Student: The target is a putative quinol monooxygenase from Bacillaceae, and the binder is an 83-residue, three-helix minibinder.
Target sequence: MHMVHVAIHVKEEFITPFKEAIKENASHSIQEEGVIAFDVLQDQEDNKRFTLVEIYKTPQDQKRHRETDHFLRFKSVIPQMLAEPYTIQTFDRIFSGIPRT
Starting binder: MTRKELLIEVDKLEERIDLAIQEVEKKKGEKASLKYLFMYYEAAAIFLAISEGEDLKPLEKKFEKLRKKFDKAYEAYKEAVKR

Backbone model:
């Protein structure tokens, strides 16, 4: 599994439009064969900060995601919304727990 | 190169620039990363122009110029930190 966190910091006036854009991208992304999870998180203490938690079957599936029409559309509209460039981190999952089994 | 293919290539370059911003900021501080931030926004502007249907030939040329500028700056940075 290929684990990715994307940290996004938006301008105050673009919080609402960004939430609409990312929900549209996320709703299409979860339909991709290689996407296991695509969570959009908003920071509770700073509502301008978001974290995407993306899980792909393979690193190649993340590359395929970035070639999709919905990703490219999302990327074309968000640059004016960002307070700074987004950042990407990749992780190894050293534990995965689901309560009850 | 098709319009979609060019969008994908610009996005790949933007990702390389973003990673360079993070690395340079960590190693040399925010001031040193500033030139890469300007290249990042230049890439974003090219991406938007392609998405809006502007003529591809000039945009391919802008993309190639930006890619070369980034490669030169980043290679110089890598050589400097080797020491």
């Amino acid at each position: 599994m290929h684990m990715v966190h994307v940290a996004i910091h938006v301008k105050e006036e673009f919080i609402t439009p960004f939430k609409e854009a990312i929900k549209e991208n996320a709703s299409h992304s979860i339909q991709e064969e290689g996407v296991i999870a695509f969570d959009v998180l908003q920071d509770q203490e700073d509502n301008k900060r978001f974290t995407l938690v993306e899980i792909y079957k393979t690193p190649q599936d993340q590359k395929r995601h970035r070639e999709t029409d919905h990703f490219l559309r999302f990327k074309s509209v968000i640059p004016q919304m960002l307070a700074e460039p987004y950042t990407i981190q990749t992780f190894d999952r050293i534990f995965s727990g689901i309560p009850r089994t | 190169m098709t319009r979609k293919e060019l969008l994908i290539e610009v996005d790949k370059l933007e990702e390389r620039i973003d990673l360079a911003i993070q690395e340079v900021e960590k190693k040399k501080g925010e001031k040193a990363s500033l030139k890469y931030l300007f290249m990042y926004y230049e890439a974003a502007a090219i991406f938007l122009a392609i998405s809006e249907g502007e003529d591809l030939k000039p945009l391919e040329k802008k993309f190639e110029k930006l890619r070369k500028k980034f490669d030169k700056a980043y290679e110089a940075y890598k050589e400097a930190v080797k020491r």
No laboratory measurement supports what we say here: the structures and the binding outcomes alike are computed predictions. The first mutant is E14I. What does E14 do before the change?

Tutor: E14 sits on the binder's helix 1 and forms a salt bridge with the target's K75. Replacing it with isoleucine is predicted to diminish binding by a large margin, so the parent stays as it is. The mutant's modelled complex is too uncertain to read new contacts from. A likely reason is charge: isoleucine cannot pair with a lysine.

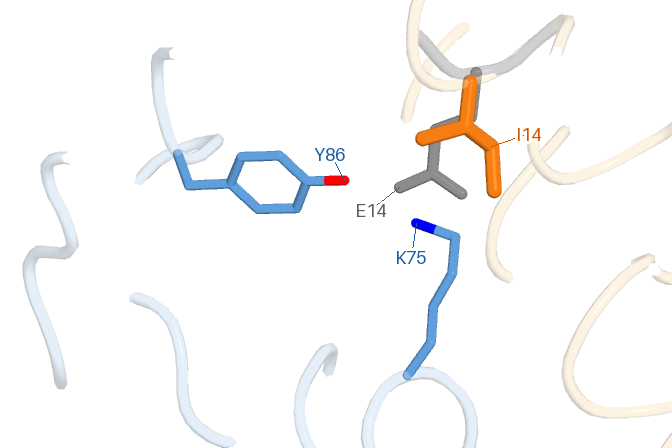
E14I on the binder, with the old side chain in gray, the new one in orange and the target's K75 and Y86 in blue; the mutant is laid onto the earlier design's pose. These views use one predicted model apiece and draw its polar contacts as dashes; the text counts only contacts that most of the models share.

Student: What about E14Y, at the same position? Tyrosine is large and aromatic but keeps a polar hydroxyl.

Tutor: The residue being replaced is the same glutamate, with its salt bridge to the target's K75. This mutant comes out behind in the prediction, plainly though not drastically, and the parent is kept. Again there is no trustworthy set of new contacts. Tyrosine is normally uncharged, so the loss of the charge pair probably matters here too.

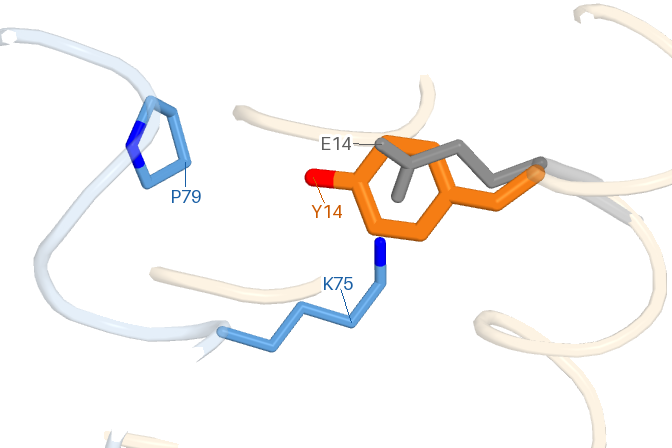
E14Y beside the target's K75 and P79, with the mutant laid onto the earlier design's pose.

Student: Next is L19V, further along helix 1. Does L19 touch the target?

Tutor: Only marginally: it grazes the target's I88. The calculation sees no real difference between the mutant and the parent, so the replacement is not carried forward. V19 makes no lasting contact with the target. Both side chains are nonpolar, and valine is merely a little smaller, so a faint contact is probably all that is given up.

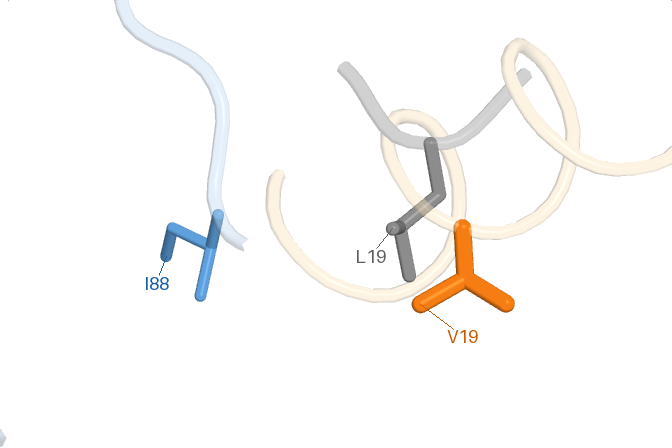
L19V near the target's I88.

Student: Now three replacements together: L7F + E15D + L37F. What are the old residues doing?

Tutor: On helix 1, L7 lies at the edge of contact with the target's L72, and E15 forms a salt bridge with the target's R66. On helix 2, L37 just reaches the target's P85. Together the replacements are expected to hurt binding, by a clear but not extreme amount, and the parent stands. The model does not place this mutant confidently, so its contacts can't be compared. Aspartate keeps the negative charge of glutamate on a shorter side chain, which may weaken the pairing with R66, but nothing here separates that from the two phenylalanines.

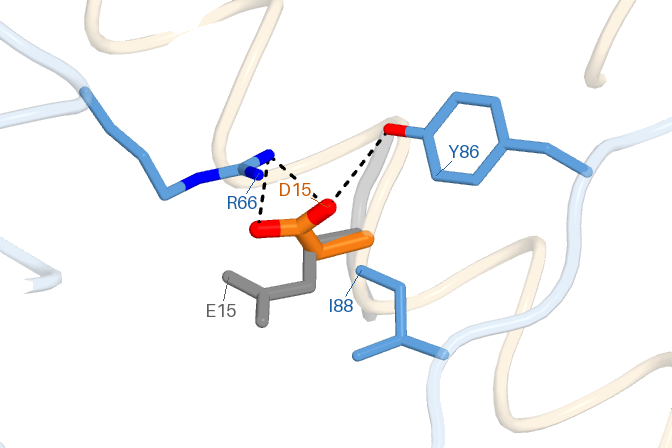
E15D near the target's R66, Y86 and I88.

Student: F47E puts a charge where there was an aromatic ring. What does F47 touch?

Tutor: F47, on helix 2, rests against the target's L72, K75 and S76. The replacement is strongly disfavored by the calculation, and the parent remains. No reliable pose emerges for the mutant. Since this is a single change, the loss belongs to position 47. Glutamate could in principle attract K75, but it is a poor substitute for a broad nonpolar surface against L72, which is probably the larger issue.

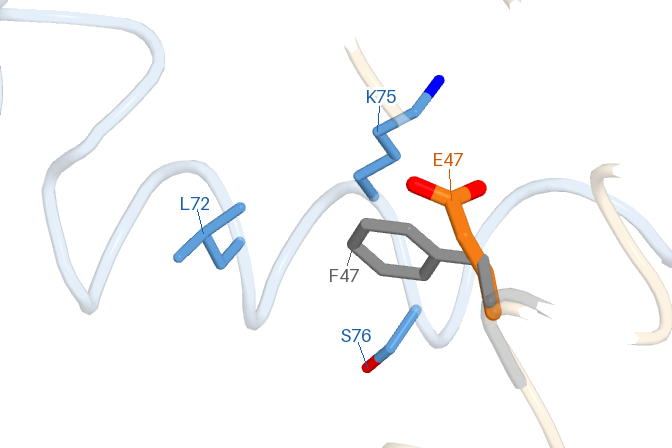
F47E beside the target's L72, K75 and S76, with the mutant laid onto the earlier design's pose.

Student: Another triple: D11H + L19M + L37G. Where do these sit?

Tutor: D11 is on helix 1, where it forms salt bridges with the target's R66 and K75 and also lies against F71 and K75. L19 grazes the target's I88, and L37 on helix 2 just reaches P85. The modelled interaction gets much weaker, so the parent is unchanged. The new contacts can't be read with any confidence. Losing a negative charge between two positive target residues is a plausible cause, but L37G also strips away a side chain, and the triple can't divide the blame.

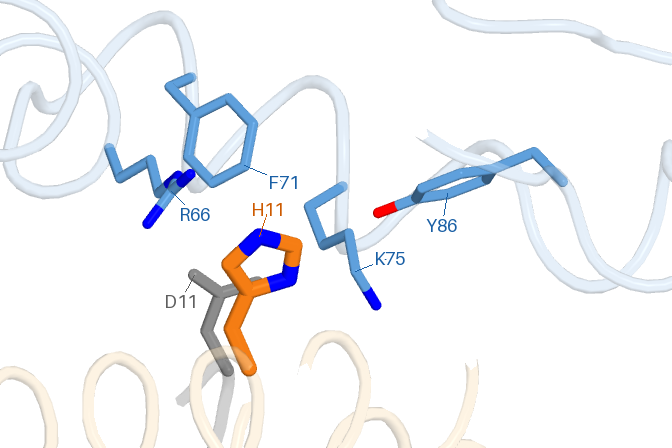
D11H near the target's R66, F71, K75 and Y86.

Student: Then D18V, on helix 1. It trades a charged side chain for a small nonpolar one. What is D18 near?

Tutor: It comes close to the target's Y86, T87 and I88 without making a firm contact with any of them. The mutant comes out far ahead in the prediction and becomes the new parent. V18 now packs against Y86. Nearby, E14 gains a hydrogen bond to Y86 and E15 gains a contact with I88, while D11 no longer lies against K75, though its salt bridges remain. The likely reason is polarity: valine suits a neighborhood of tyrosine and isoleucine better than a charged aspartate does.

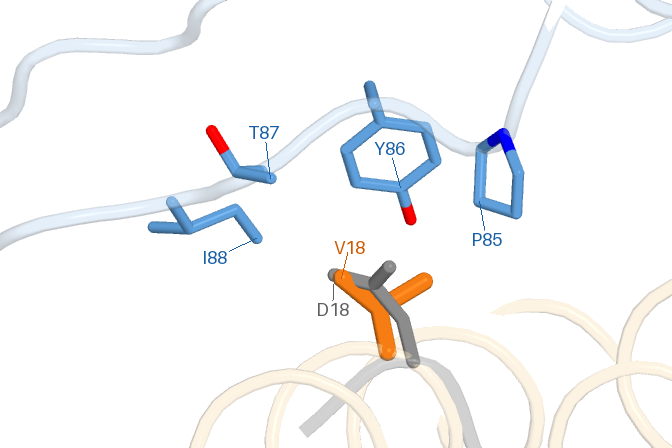
D18V near the target's P85, Y86, T87 and I88.

Student: With V18 in the parent, the next mutant is E14V + L37F + F47K. What is at stake?

Tutor: E14 now has both its salt bridge with the target's K75 and its hydrogen bond to Y86. L37 packs against P85, and F47 still covers L72, K75 and S76. The combination is predicted to diminish binding severely, so the parent holds. There is no dependable pose to inspect. E14V removes a charge that pairs with K75, while F47K brings a positive charge close to that same lysine; either could contribute, and the triple doesn't say how much.

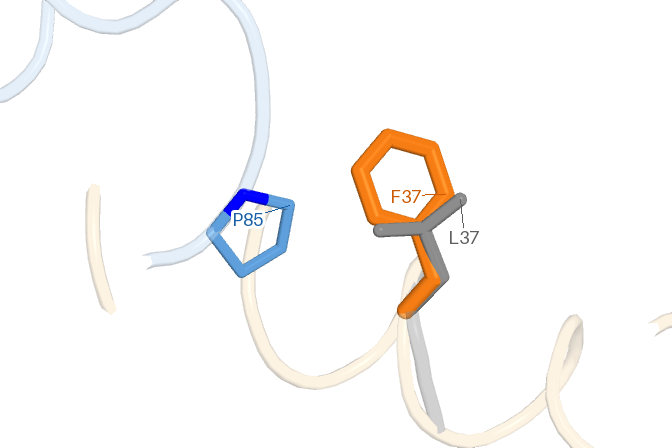
L37F beside the target's P85, with the mutant laid onto the earlier design's pose.

Student: A80E is on helix 3. Does that helix meet the target there?

Tutor: No, A80 has no steady contact with the target. The prediction barely distinguishes mutant from parent, and the replacement is not adopted. E80 doesn't touch the target either, so a neutral result is what its location would suggest.

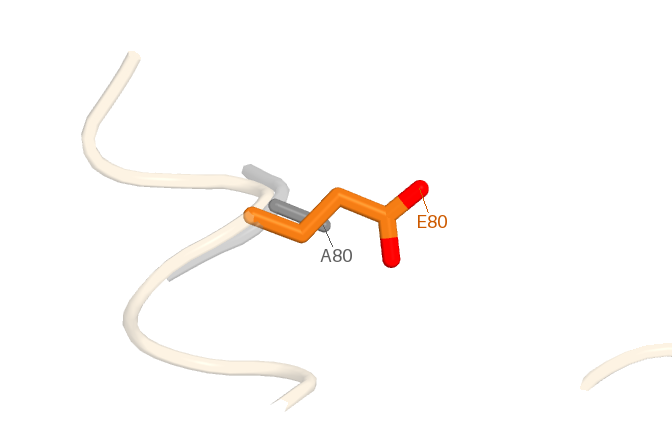
A80E on the binder's helix 3, with no target residue close enough to be drawn.

Student: Position 18 returns in V18W + L19V + L48Y. What do the old residues contribute?

Tutor: V18 packs on the target's Y86, L19 grazes I88, and L48 on helix 2 grazes S76. The mutant falls far behind in the prediction, and the parent survives. Its pose is too doubtful to interpret. L19V made no clear difference when tried alone, albeit in the earlier parent, so suspicion falls on the two large aromatics. Tryptophan may be too bulky for the space valine occupies, but L48Y could also be responsible.

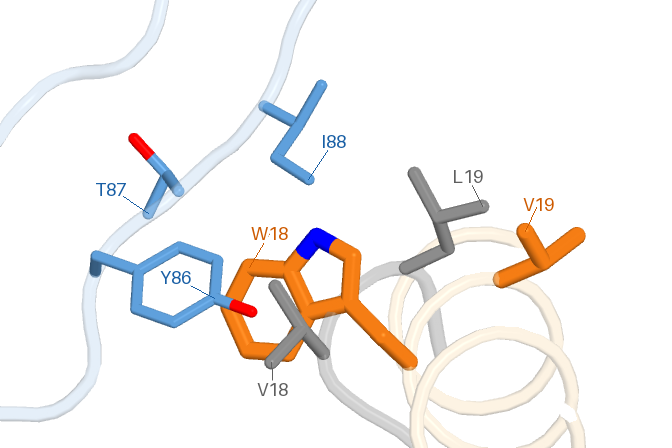
V18W and L19V near the target's Y86, T87 and I88.

Student: What about I50V, on helix 2?

Tutor: I50 has no steady contact with the target. Binding is expected to stay about where it was, and the parent is retained. V50 makes no target contact either. This is a small trim from one nonpolar side chain to another, away from the interface, so there is little reason to expect a shift.

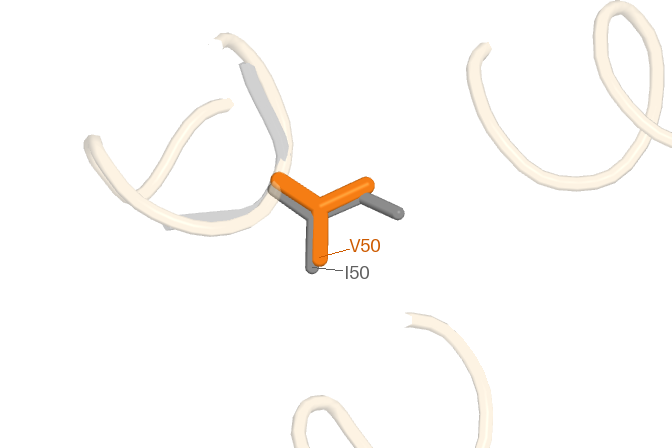
I50V on the binder's helix 2, with no target residue close enough to be drawn.

Student: Now D11W + K12N + L19K, all on helix 1. What do they replace?

Tutor: D11 holds salt bridges with the target's R66 and K75 and lies against F71. K12 just brushes E67, and L19 brushes I88. This mutant is heavily disfavored by the calculation, so the parent stays. Here the new contacts can be read: W11 packs on R66, F71 and K75, N12 grazes R66, and K19 holds nothing steadily. Tryptophan thus touches the same target residues but can't form their salt bridges. That loss is the likeliest explanation, though three changes arrive together.

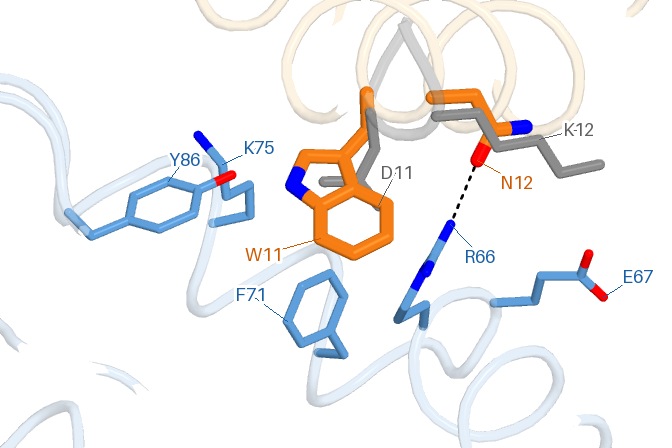
D11W and K12N near the target's R66, E67, F71, K75 and Y86.

Student: Next, A44V + E52A + E79K. Are any of these at the interface?

Tutor: Only A44, on helix 2, which just reaches the target's P79. E52 on helix 2 and E79 on helix 3 have no steady target contact. The combination is predicted to boost binding, a clear gain though smaller than the one from D18V, and all three replacements enter the parent. V44 now packs on P79, and its neighbor L48 packs on both S76 and P79. The extra nonpolar surface of valine against proline is the most visible reason. Still, A44V was not tried alone, so A52 and K79 can't be ruled out as contributors.

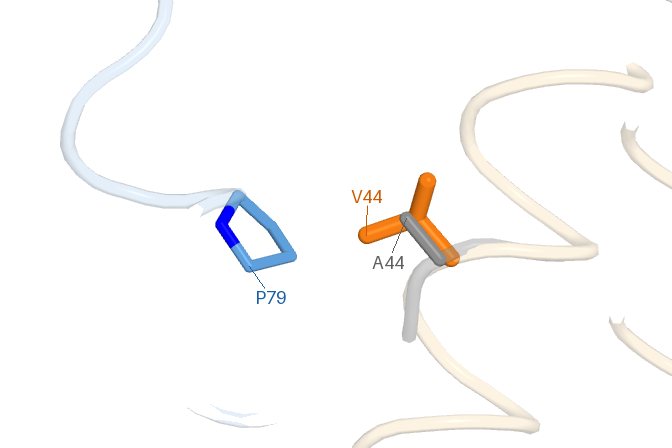
A44V beside the target's P79.

Student: Then S33A + S51A + A80E. Does S51 matter?

Tutor: S51, on helix 2, grazes the target's S76; S33 and A80 have no steady contact. The mutant and the parent are too close to separate in the prediction, so nothing is carried forward. A51 still grazes S76, and the other two remain clear of the target. The serine's hydroxyl therefore seems to add little at this spot.

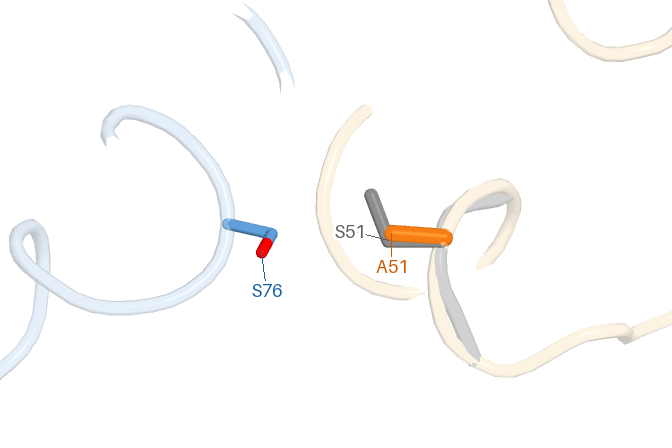
S51A near the target's S76.

Student: E23D + S33A + D55S changes one residue on helix 1, one on helix 2 and one in a loop. Do they reach the target?

Tutor: None of them does so steadily. The calculation favors neither version, and the parent is kept. The new side chains also stay out of contact. S33A has now appeared in two neutral combinations, which fits a position that plays no direct part in the interface.

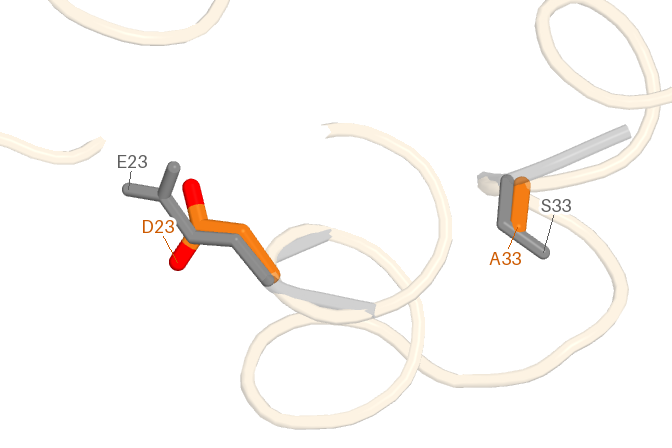
E23D and S33A on the binder, with no target residue close enough to be drawn.

Student: V18Y is a single replacement at position 18. Could tyrosine do more than valine, which packs on the target's Y86?

Tutor: It does make new contacts, yet the modelled interaction gets much weaker, and V18 stays. Y18 packs on the target's T87, and its side chain hydrogen-bonds to the backbone of I88. L7 gains a contact with L72, and D11 one with K75. In exchange, E14 loses its hydrogen bond to Y86, and E15 loses both its salt bridge with R66 and its contact with I88. The larger ring probably disturbs this neighborhood, costing more than it brings.

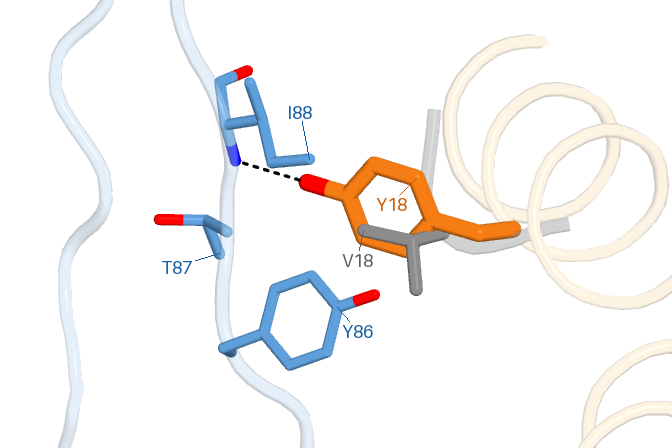
V18Y near the target's Y86, T87 and I88.

Student: The next mutant is E14I + Q22W + Y40L. What do those three do in the parent?

Tutor: E14 pairs with the target's K75 and hydrogen-bonds to Y86. Q22, also on helix 1, packs on T87, and its side chain hydrogen-bonds to the backbone of I88. Y40, on helix 2, packs on P85. Together the replacements are expected to hurt binding badly, leaving the parent in place. The contacts of the mutant can't be trusted. E14I alone was also a large setback in the starting design, so it probably contributes here; the shares of Q22W and Y40L remain unknown.

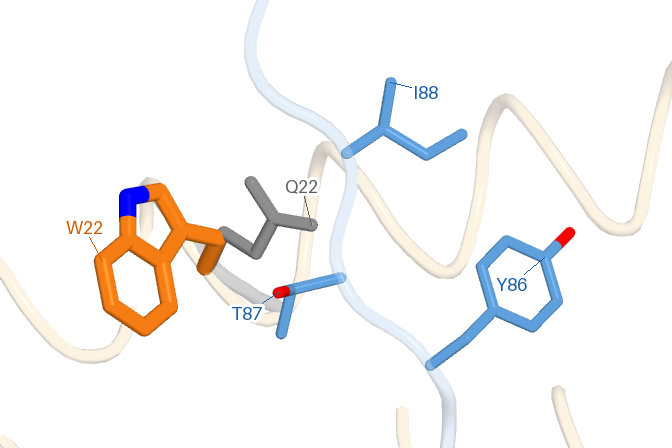
Q22W near the target's Y86, T87 and I88, with the mutant laid onto the earlier design's pose.

Student: E64Q, on helix 3, removes a charge. Is the target within reach?

Tutor: Not for any steady contact. The replacement leaves the prediction essentially unchanged, and the parent keeps E64. Q64 is equally uninvolved. A lost charge seems to matter far less here than at E14, which has a lysine partner.

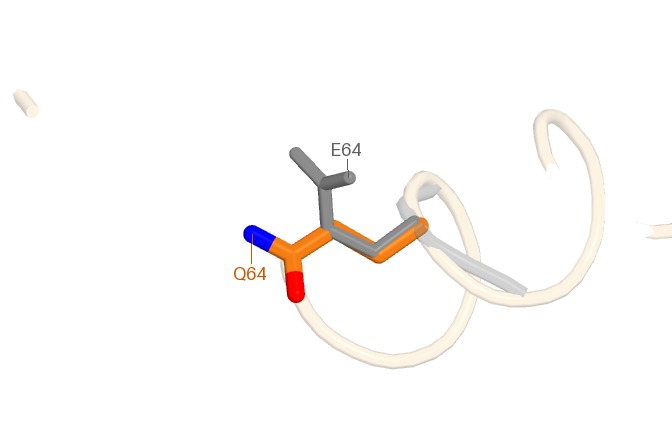
E64Q on the binder's helix 3, with no target residue close enough to be drawn.

Student: And V18I, a slightly larger aliphatic side chain where valine packs on the target's Y86?

Tutor: The prediction calls it level with the parent, so V18 remains. I18 touches more of the target, packing on P85, Y86 and I88, but the added contacts bring no clear gain. Isoleucine is close to valine in size and character, which may be why this position accepts it.

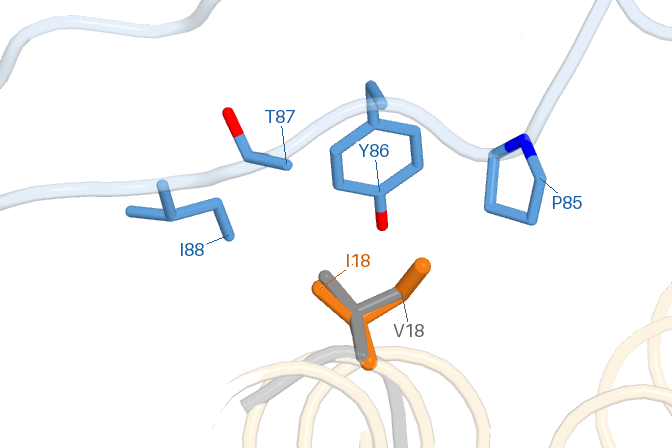
V18I near the target's P85, Y86, T87 and I88.

Student: Which design is the overall best, then?

Tutor: It is the parent that carries D18V, A44V, E52A and E79K, and it is predicted to bind far better than the starting design.
Final binder: MTRKELLIEVDKLEERIVLAIQEVEKKKGEKASLKYLFMYYEAVAIFLAISAGEDLKPLEKKFEKLRKKFDKAYEAYKKAVKR

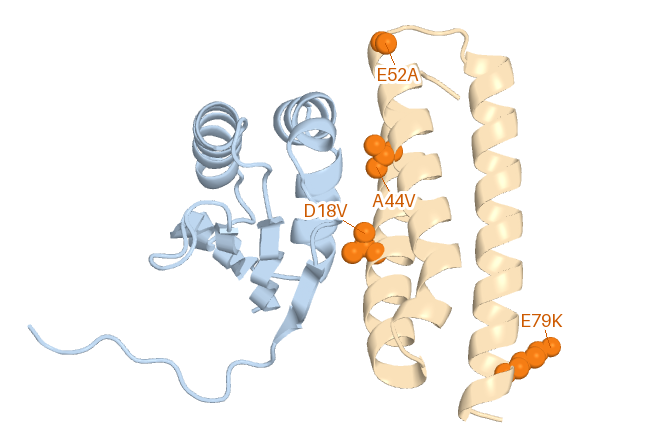
The whole final complex, with the target in pale blue, the binder in pale orange and the side chains that differ from the start as orange spheres.

Student: So what does this target want from a binder?

Tutor: The predictions favor acidic side chains on helix 1 facing the target's basic patch. E14 has the firmest support: every replacement tried there, alone or in company, comes out behind. D11 and E15 also pair with basic residues, but they changed only in combinations, so keeping them is a sensible inference rather than an isolated result.

At position 18, beside the target's Y86, a small aliphatic side chain is favored. Valine and isoleucine look equivalent; aspartate is much poorer, and so is tyrosine. Tryptophan failed only in company.

On helix 2, F47 should stay aromatic and nonpolar over L72, K75 and S76, since glutamate alone is costly and lysine did badly in a combination. Valine at 44, against P79, looks helpful, though it arrived with two other changes. L37 and Y40 pack on P85, and Q22 reaches T87 and I88; keeping them is prudent, but no single replacement tests them. K4 and I8 also touch the target, at D69 and at E67 and L72, and were never varied.

The predictions favor avoiding lost charges opposite K75, charged groups in place of F47, and bulky aromatics at 18. Positions away from the target, such as 50, 64 and 80, tolerate the changes tried but offer no clear gain.